# Mutating a nanobody against a JAB1/MPN/MOV34 domain protein

The target was a JAB1/MPN/MOV34 metalloenzyme domain-containing protein from Cyanobacteriota.

Target sequence: MLYLTSPHLAMLRHHAAQTYPEECCGLLLGTLGGDRKQCHEILPTANAWVPPEEGDRTAALGLDPGYPGPTPNHRNPSRRDRFAIDPRDLLQAQRDGRHRKLVIIGIYHSHPDHPAQPSERDRVAAWPHYSYLILSVSQGNTVDYRSWSLNDRHQFQSEAVIVTPDQGHGL

Starting nanobody sequence: QVQLQESGGGLVEAGGSLRLSCLGSGLVEYLRVMGWFRQAPGKEREFVASIRLEDGTTNYADSVKGRFTISRDNAKNTVYLQMSSLKPEDTAVYYCAGLNAFRNEVWGQGTQVTVSS

In silico complex, binder last:
Amino acid sequence: MLYLTSPHLAMLRHHAAQTYPEECCGLLLGTLGGDRKQCHEILPTANAWVPPEEGDRTAALGLDPGYPGPTPNHRNPSRRDRFAIDPRDLLQAQRDGRHRKLVIIGIYHSHPDHPAQPSERDRVAAWPHYSYLILSVSQGNTVDYRSWSLNDRHQFQSEAVIVTPDQGHGL
Amino acid sequence: QVQLQESGGGLVEAGGSLRLSCLGSGLVEYLRVMGWFRQAPGKEREFVASIRLEDGTTNYADSVKGRFTISRDNAKNTVYLQMSSLKPEDTAVYYCAGLNAFRNEVWGQGTQVTVSS
């Protein structure tokens, strides 16, 4: 189960709205206890995804094994349907978290104008044990949010999200 | 930061074989998928093969099925492309690529494969 506070959810909604119509992304820092993932901090990150160089754009899509091949209706990828977290932001978050006895417990991102359901790209790239919190944003407003985690068969399953008041948040 | 280094390219006669290697270095523990792409002169880069590093699940382009085999050695952070029954149309620069858990896409510099008739 993923535990957030109401202020955490407000930060997520703000970041998703601010970044619309592009995908927002960032890190969830917290603690682990049994089946509980307690979020202590939302760390927003810039969407660091860049298109491949000239002529490489369609080749990059081939790393998504479930992604269909070229079709007449396939749009070029953009930050509207892609995200990446800069390795420098990741390393800084790991360093800062270690000092504060926090770990990365998950990743969040937004789906502009799409459901809060993971894509095949989300599944292929997913890290075991992480929460994948997805915010569905319609016209700049978060209309749904869901968390997902991998099962033993490398398939996403729904993860319960518990939103609590700002208690025990030492920040 | 992940770096990918290809090796094993060269000149080979039609019907011959080559094995390409891709060595990952740097922040490699987060790599989720690695694969091979190729680009012939004047053509777009095309998918060849991929392997999921967690469980070894593979995928191949139709043009290479039955002739090429992708494999991995996780202890050496290396992925291989065994190419057999090579044809002149397999002539291309072959690129290793990887996708990590933070959605970064990384590419090697490429290695030339030339198949003579």
């Amino acid at each position: 189960m993923l535990y957030l506070t109401s202020p955490h959810l407000a930060m997520l909604r703000h970041h998703a709205a601010q970044t619309y119509p592009e995908e927002c992304c960032g890190l969830l820092l917290g603690t682990l206890g049994g089946d509980r993932k307690q979020c202590h901090e939302i760390l927003p990150t810039a969407n660091a995804w860049v298109p491949p160089e000239e002529g490489d754009r369609t080749a990059a899509l081939g790393l998504d094994p479930g992604y269909p091949g070229p079709t007449p209706n396939h749009r070029n990828p953009s930050r509207r349907d892609r995200f990446a977290i800069d390795p420098r932001d990741l390393l800084q978050a790991q360093r800062d978290g270690r000092h504060r006895k926090l770990v990365i417990i998950g990743i969040y991102h937004s789906h502009p104008d799409h459901p809060a359901q993971p894509s095949e790209r989300d599944r292929v790239a997913a890290w075991p044990h992480y929460s994948y919190l997805i915010l569905s944003v319609s016209q700049g407003n978060t209309v749904d949010y869901r968390s997902w985690s991998l099962n033993d068969r490398h398939q996403f399953q729904s993860e319960a999200v518990i939103v609590t008041p700002d208690q025990g948040h030492g920040l | 930061q992940v770096q990918l280094q290809e090796s094993g390219g060269g000149l080979v006669e039609a019907g011959g074989s080559l094995r390409l290697s891709c060595l990952g270095s740097g922040l490699v523990e987060y790599l989720r998928v690695m694969g091979w792409f190729r680009q012939a002169p004047g053509k777009e880069r095309e998918f060849v093969a991929s392997i999921r590093l967690e469980d070894g699940t593979t995928n191949y382009a139709d043009s290479v099925k039955g002739r090429f085999t992708i494999s991995r050695d996780n202890a050496k952070n290396t992925v291989y492309l065994q190419m057999s029954s090579l044809k002149p149309e397999d002539t291309a620069v072959y690129y290793c690529a990887g996708l990590n858990a933070f959605r970064n896409e990384v590419w090697g510099q490429g290695t030339q494969v030339t198949v003579s008739s």

Every structure and binding outcome here came from prediction, and nothing was measured.

## E54D+A101M+N104Q

E54D+A101M+N104Q (numbered sequentially) gave a predicted gain over the starting nanobody. In CDR3, M101 kept alanine's contact with target W127 and also reached Y130, plausibly because a long, flexible side chain fitted against both rings. In CDR2, D54 retained the hydrogen bond to target H154, while CDR3's Q104 lost one to the target's I85 backbone. No mutation could be credited alone, and all three passed into the new parent.

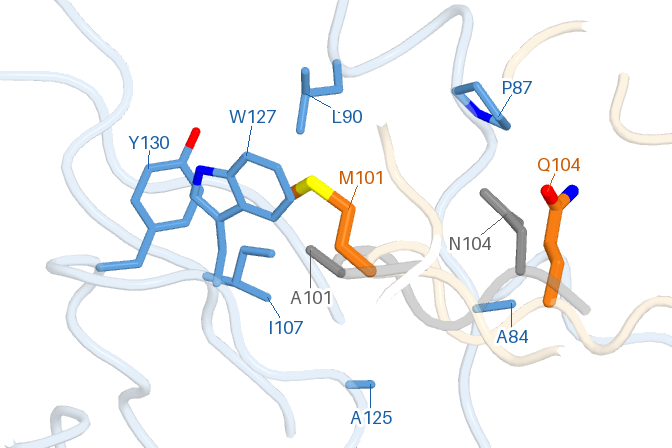
A101M and N104Q are shown near target P87, W127 and Y130, with old side chains gray, new ones orange and target residues blue. Throughout, dashed lines are the polar contacts of just the one model drawn; the text counts only contacts that most of the models share.

## E29D+Y30W+R103S

E29D+Y30W+R103S came out behind the parent in the prediction. R103 in CDR3 had lain against target F83, A84 and A125 and formed a salt bridge with D122. Serine kept only F83, adding a backbone hydrogen bond to target R121, so lost reach and charge probably mattered. In CDR1, W30 traded target W127 for L91, while position 29 stayed peripheral.

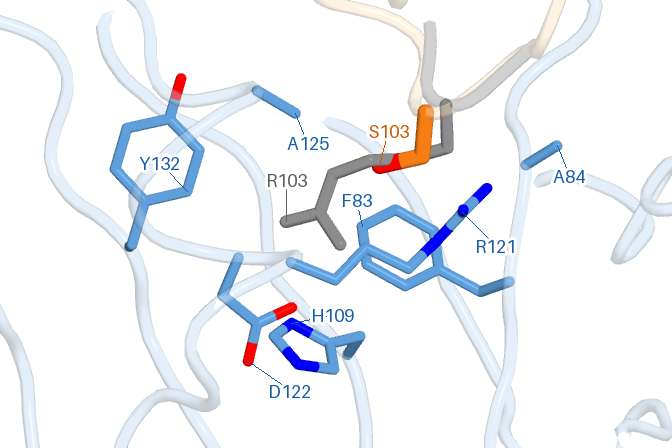
R103S is shown with target F83, A84, R121 and D122.

## L27I+V33L+M101L

Predicted affinity was far lower with L27I+V33L+M101L. The branched L101 touched target A125 and W127 but missed Y130. In CDR1, L33 moved from target L61 and V124 to L63 and P65, and I27 made no lasting contact. The nanobody shifted, and its R32 lost a hydrogen bond to the target's A126 backbone. Keeping side chains hydrophobic was apparently not enough to preserve the fit.

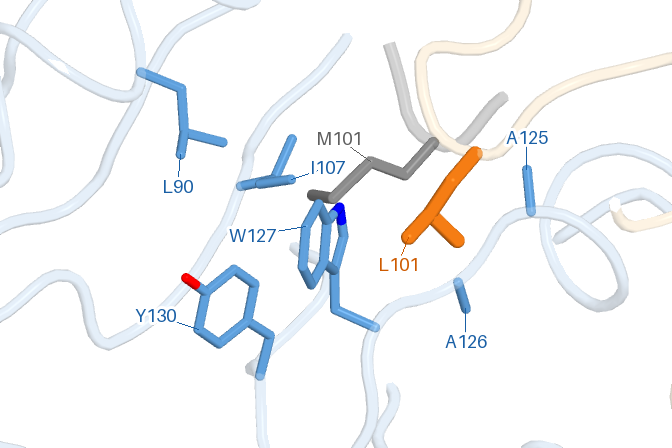
M101L is shown with target A125, W127 and Y130.

## Y30I+A97W+M101E

Y30I+A97W+M101E was predicted to be severely damaging. The complex could not be modelled reliably, leaving only the parent's contacts as clues. Glutamate may have buried a charge against target W127 and Y130, tryptophan may have crowded target L61, and isoleucine removed an aromatic neighbor of W127.

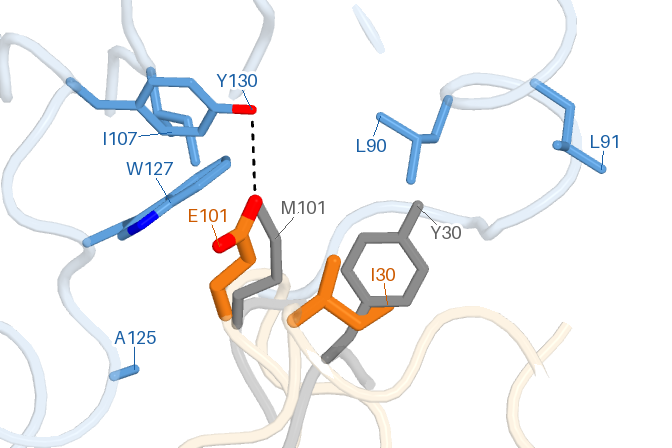
M101E and Y30I are shown with target L90, L91, W127 and Y130.

## Y30F+M101A

Y30F+M101A brought a large predicted loss, with no trustworthy placement of the nanobody. It removed the tyrosine hydroxyl and the methionine that had spanned target W127 and Y130. The starting nanobody had docked with A101, however, so shortening that side chain was an incomplete explanation.

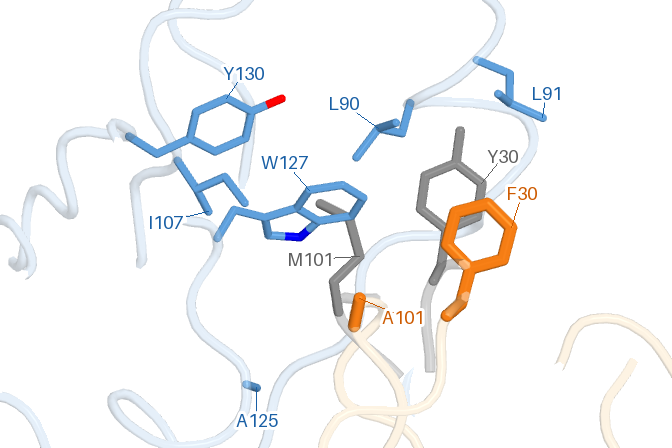
M101A and Y30F appear beside target L91, W127 and Y130.

## M101P+R103G

With M101P+R103G, the design was predicted to bind much more weakly. P101 touched target A126 and W127 but not Y130. G103 offered only a backbone hydrogen bond to target R121, giving up arginine's packing and its salt bridge to target D122. Rigid proline and flexible glycine may also have altered the loop's preferred shape.

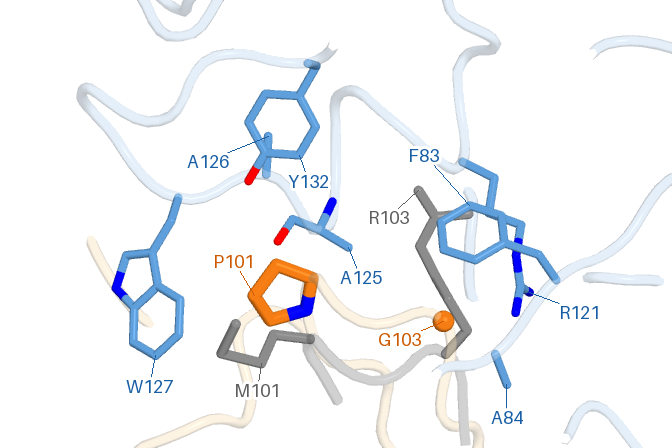
R103G and M101P appear beside target F83, R121, A126 and W127.

## R32I+N59L+G98L

R32I+N59L+G98L fell far behind in the prediction. In CDR1, I32 still rested on target A125 and W127, but lost P128 and could not replace arginine's hydrogen bond to the A126 backbone. L59 in CDR2 picked up target P65. L98 made no stable target contact, and its bulk might have strained the base of CDR3.

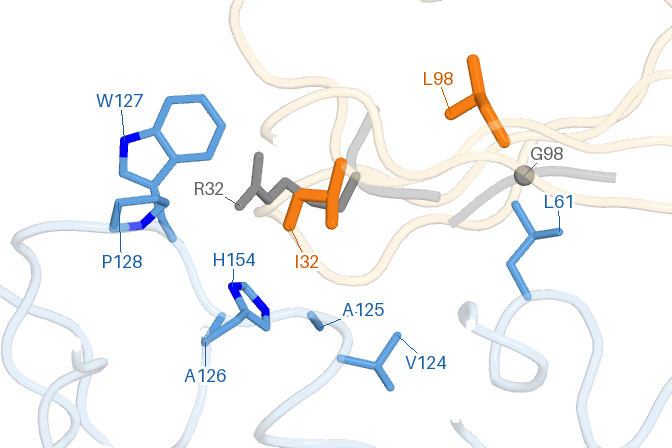
R32I and G98L are shown with target L61, A126, W127 and P128.

## N100S+E105D

N100S+E105D was predicted to bind more tightly and became the parent. In CDR3, E105 had paired with target R121 but sat near the negatively charged D56. In a shifted pose, the shorter D105 formed salt bridges with target R82 and R121, while the nanobody's framework R45 switched from target E54 to D56. Better charge matching seemed the likely reason, since position 100 only grazed target A125 before and after, though neither mutation was tested alone.

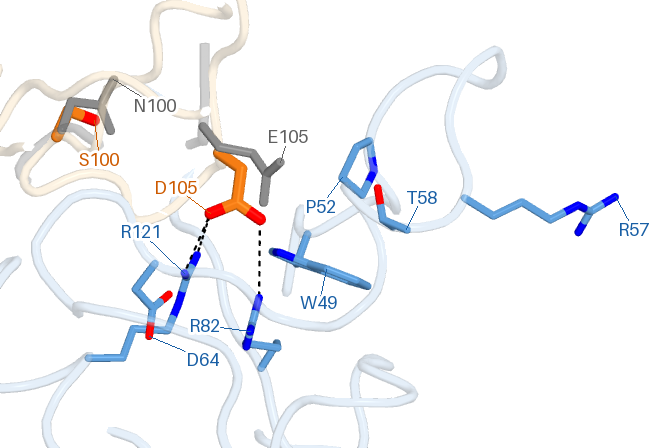
E105D and N100S are shown with target T58, R82 and R121.

## M101S+R103G+Q104D

A large predicted loss against the new parent followed M101S+R103G+Q104D. No dependable model of the complex emerged. Serine and glycine presumably stripped away packing on target W127, Y130 and F83, along with the salt bridge to D122. Aspartate replaced a glutamine that had hydrogen-bonded to the target's V50 backbone.

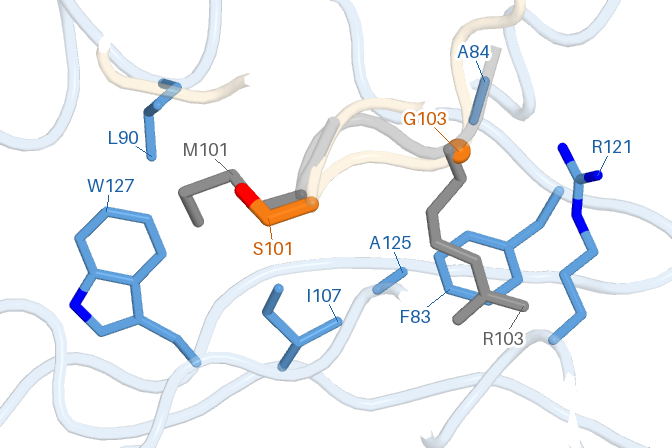
R103G and M101S appear with target F83, A84, R121 and W127.

## T57I+L99I

T57I+L99I was predicted to be tolerated, coming out about level, and the parent was kept. I57 in CDR2 gained a contact with target P65. In CDR3, I99 held target V124 and A125 while exchanging R121 for T58 and L61. The pose moved and the nanobody's R45 lost its salt bridge to target D56, perhaps offsetting the added packing.

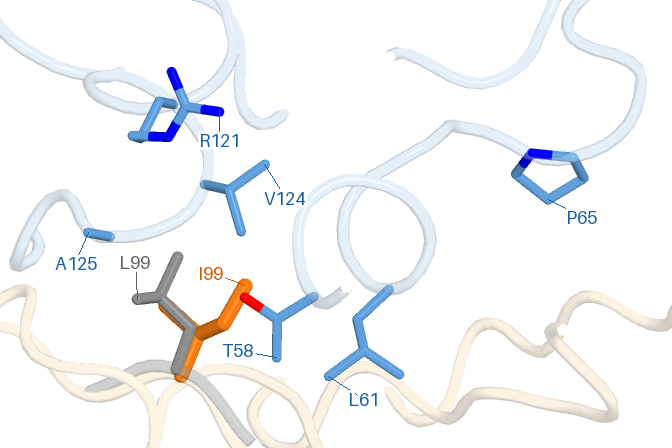
L99I is shown among target T58, L61, V124 and A125.

## L27K+R32E+F102M

For L27K+R32E+F102M, predicted affinity was much lower, and the docking was too uncertain to interpret. In the parent, the F102 ring in CDR3 had nestled against target I85, P87 and L90, and the nanobody's L27 had also touched P87. Losing the ring and introducing lysine probably suited this nonpolar patch poorly. E32 could not donate arginine's hydrogen bond to the target backbone.

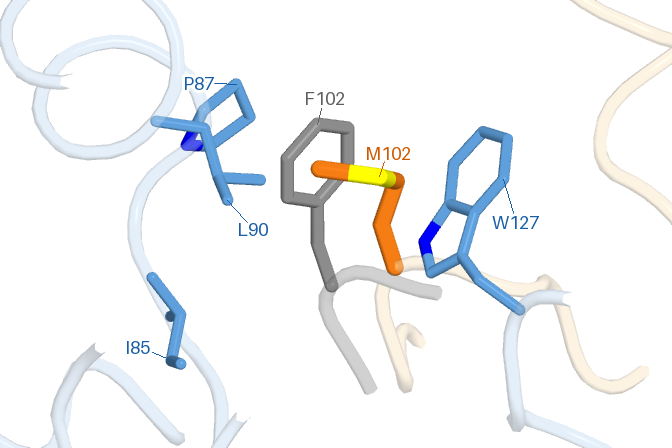
F102M is shown with target I85, P87, L90 and W127.

## Y30M+L99F

Y30M+L99F came out far behind the parent in the prediction. M30 kept target W127 but lost L91, whereas F99 retained leucine's partners and added target L63. The nanobody repositioned, losing contacts from its L27, R32 and R52 to target P87, P128 and H154, respectively. The larger ring may have gained local packing at the expense of the wider fit.

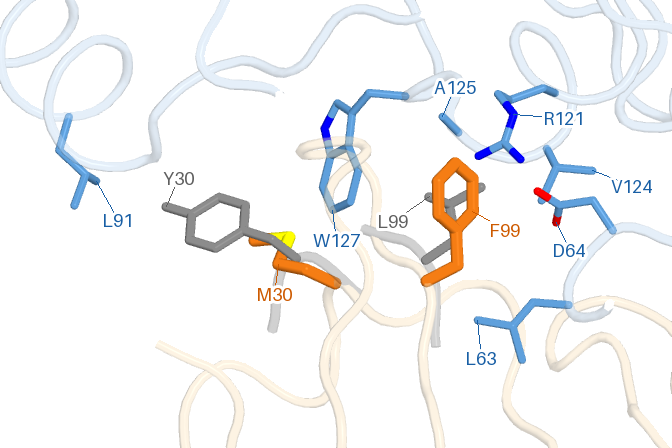
L99F and Y30M appear with target L63, L91, V124 and W127.

## R32A+F102V

R32A+F102V was predicted to weaken binding greatly. Like isoleucine earlier, A32 lost target P128 and the hydrogen bond to the A126 backbone. V102 preserved the main-chain hydrogen bond with target I85 but no longer reached P87. The pose shifted and the nanobody's Y30 left target W127, suggesting that the larger side chains had helped set the orientation.

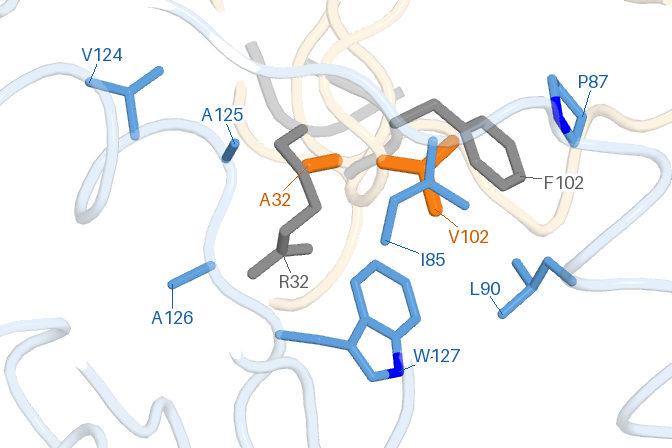
R32A and F102V are shown with target I85, P87, A126 and W127.

## S50T+D105H

The prediction for S50T+D105H was a heavy loss. H105 settled against target A60 and L63, abandoning the salt bridges to R82 and R121. Position 50 in CDR2 only skimmed the target with either side chain, so removing the negative charge was the likelier cause.

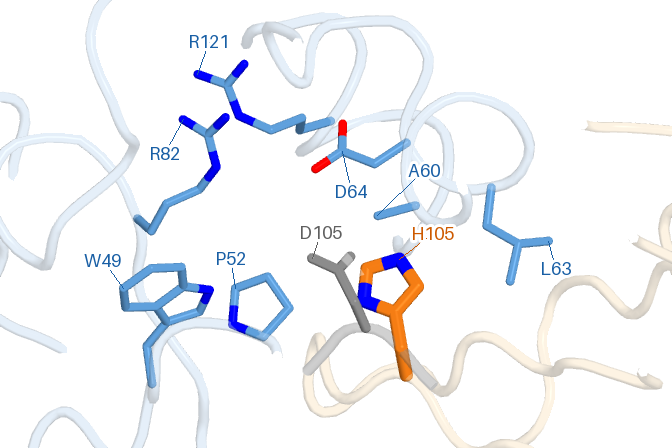
D105H appears with target A60, L63, R82 and R121.

## V33I+S50G+L99R

V33I+S50G+L99R was predicted to be highly damaging. R99 left target R121, V124 and A125 for L63 and a hydrogen bond to the A60 backbone. The nanobody's R103 and D105 also lost interactions with target R121, suggesting that another positive charge was unwelcome there. I33 still touched target V124, and G50 had no consistent partner.

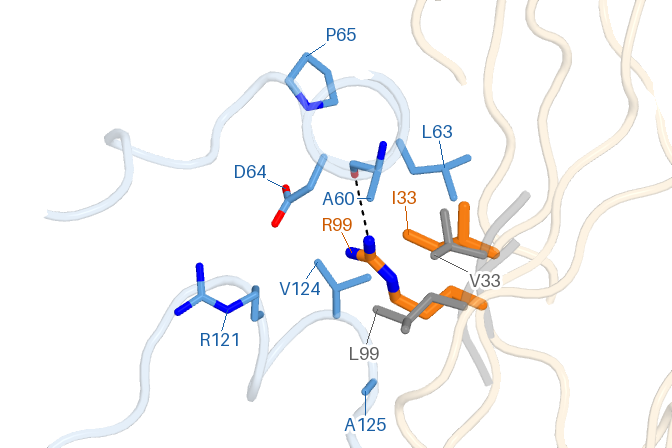
L99R and V33I are shown with target A60, L63, R121 and V124.

## E54D+N100S+A101M+N104Q+E105D

The best design carried these five mutations and was predicted to bind far more tightly than the starting nanobody, with a confidently modelled interface.

Final sequence: QVQLQESGGGLVEAGGSLRLSCLGSGLVEYLRVMGWFRQAPGKEREFVASIRLDDGTTNYADSVKGRFTISRDNAKNTVYLQMSSLKPEDTAVYYCAGLSMFRQDVWGQGTQVTVSS

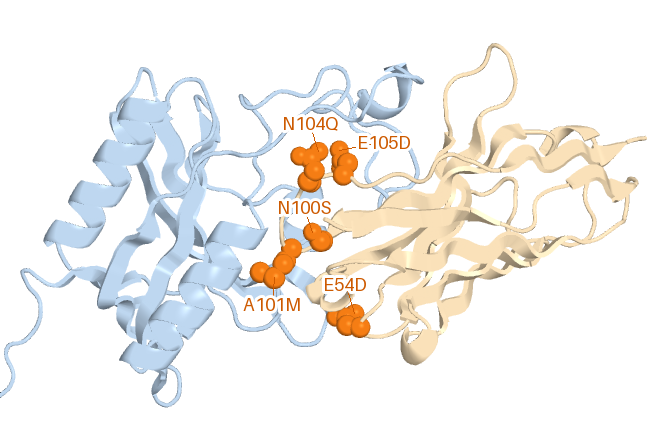
The whole final complex is shown with the target pale blue, the nanobody pale orange and the mutated side chains as orange spheres.

The predictions favored an interface carried by CDR3 and supported by CDR1, although mutations always came in groups, so each preference was an inference. In CDR3, they favored leucine or isoleucine at 99 against target V124 and A125, methionine at 101 across target W127 and Y130, and phenylalanine at 102 on target I85, P87 and L90. Matched charges accompanied this packing: arginine at 103 for target D122, and aspartate at 105 for target R82 and R121. In CDR1, they favored tyrosine at 30 beside target L91 and W127, and arginine at 32 to reach the target's A126 backbone.

The changes to avoid, by these predictions, were shrinking nanobody positions 32 or 101 to 103, placing charge at the nonpolar positions 27, 99 or 101, adding aromatic bulk at 97 or 99, and removing the acid at 105.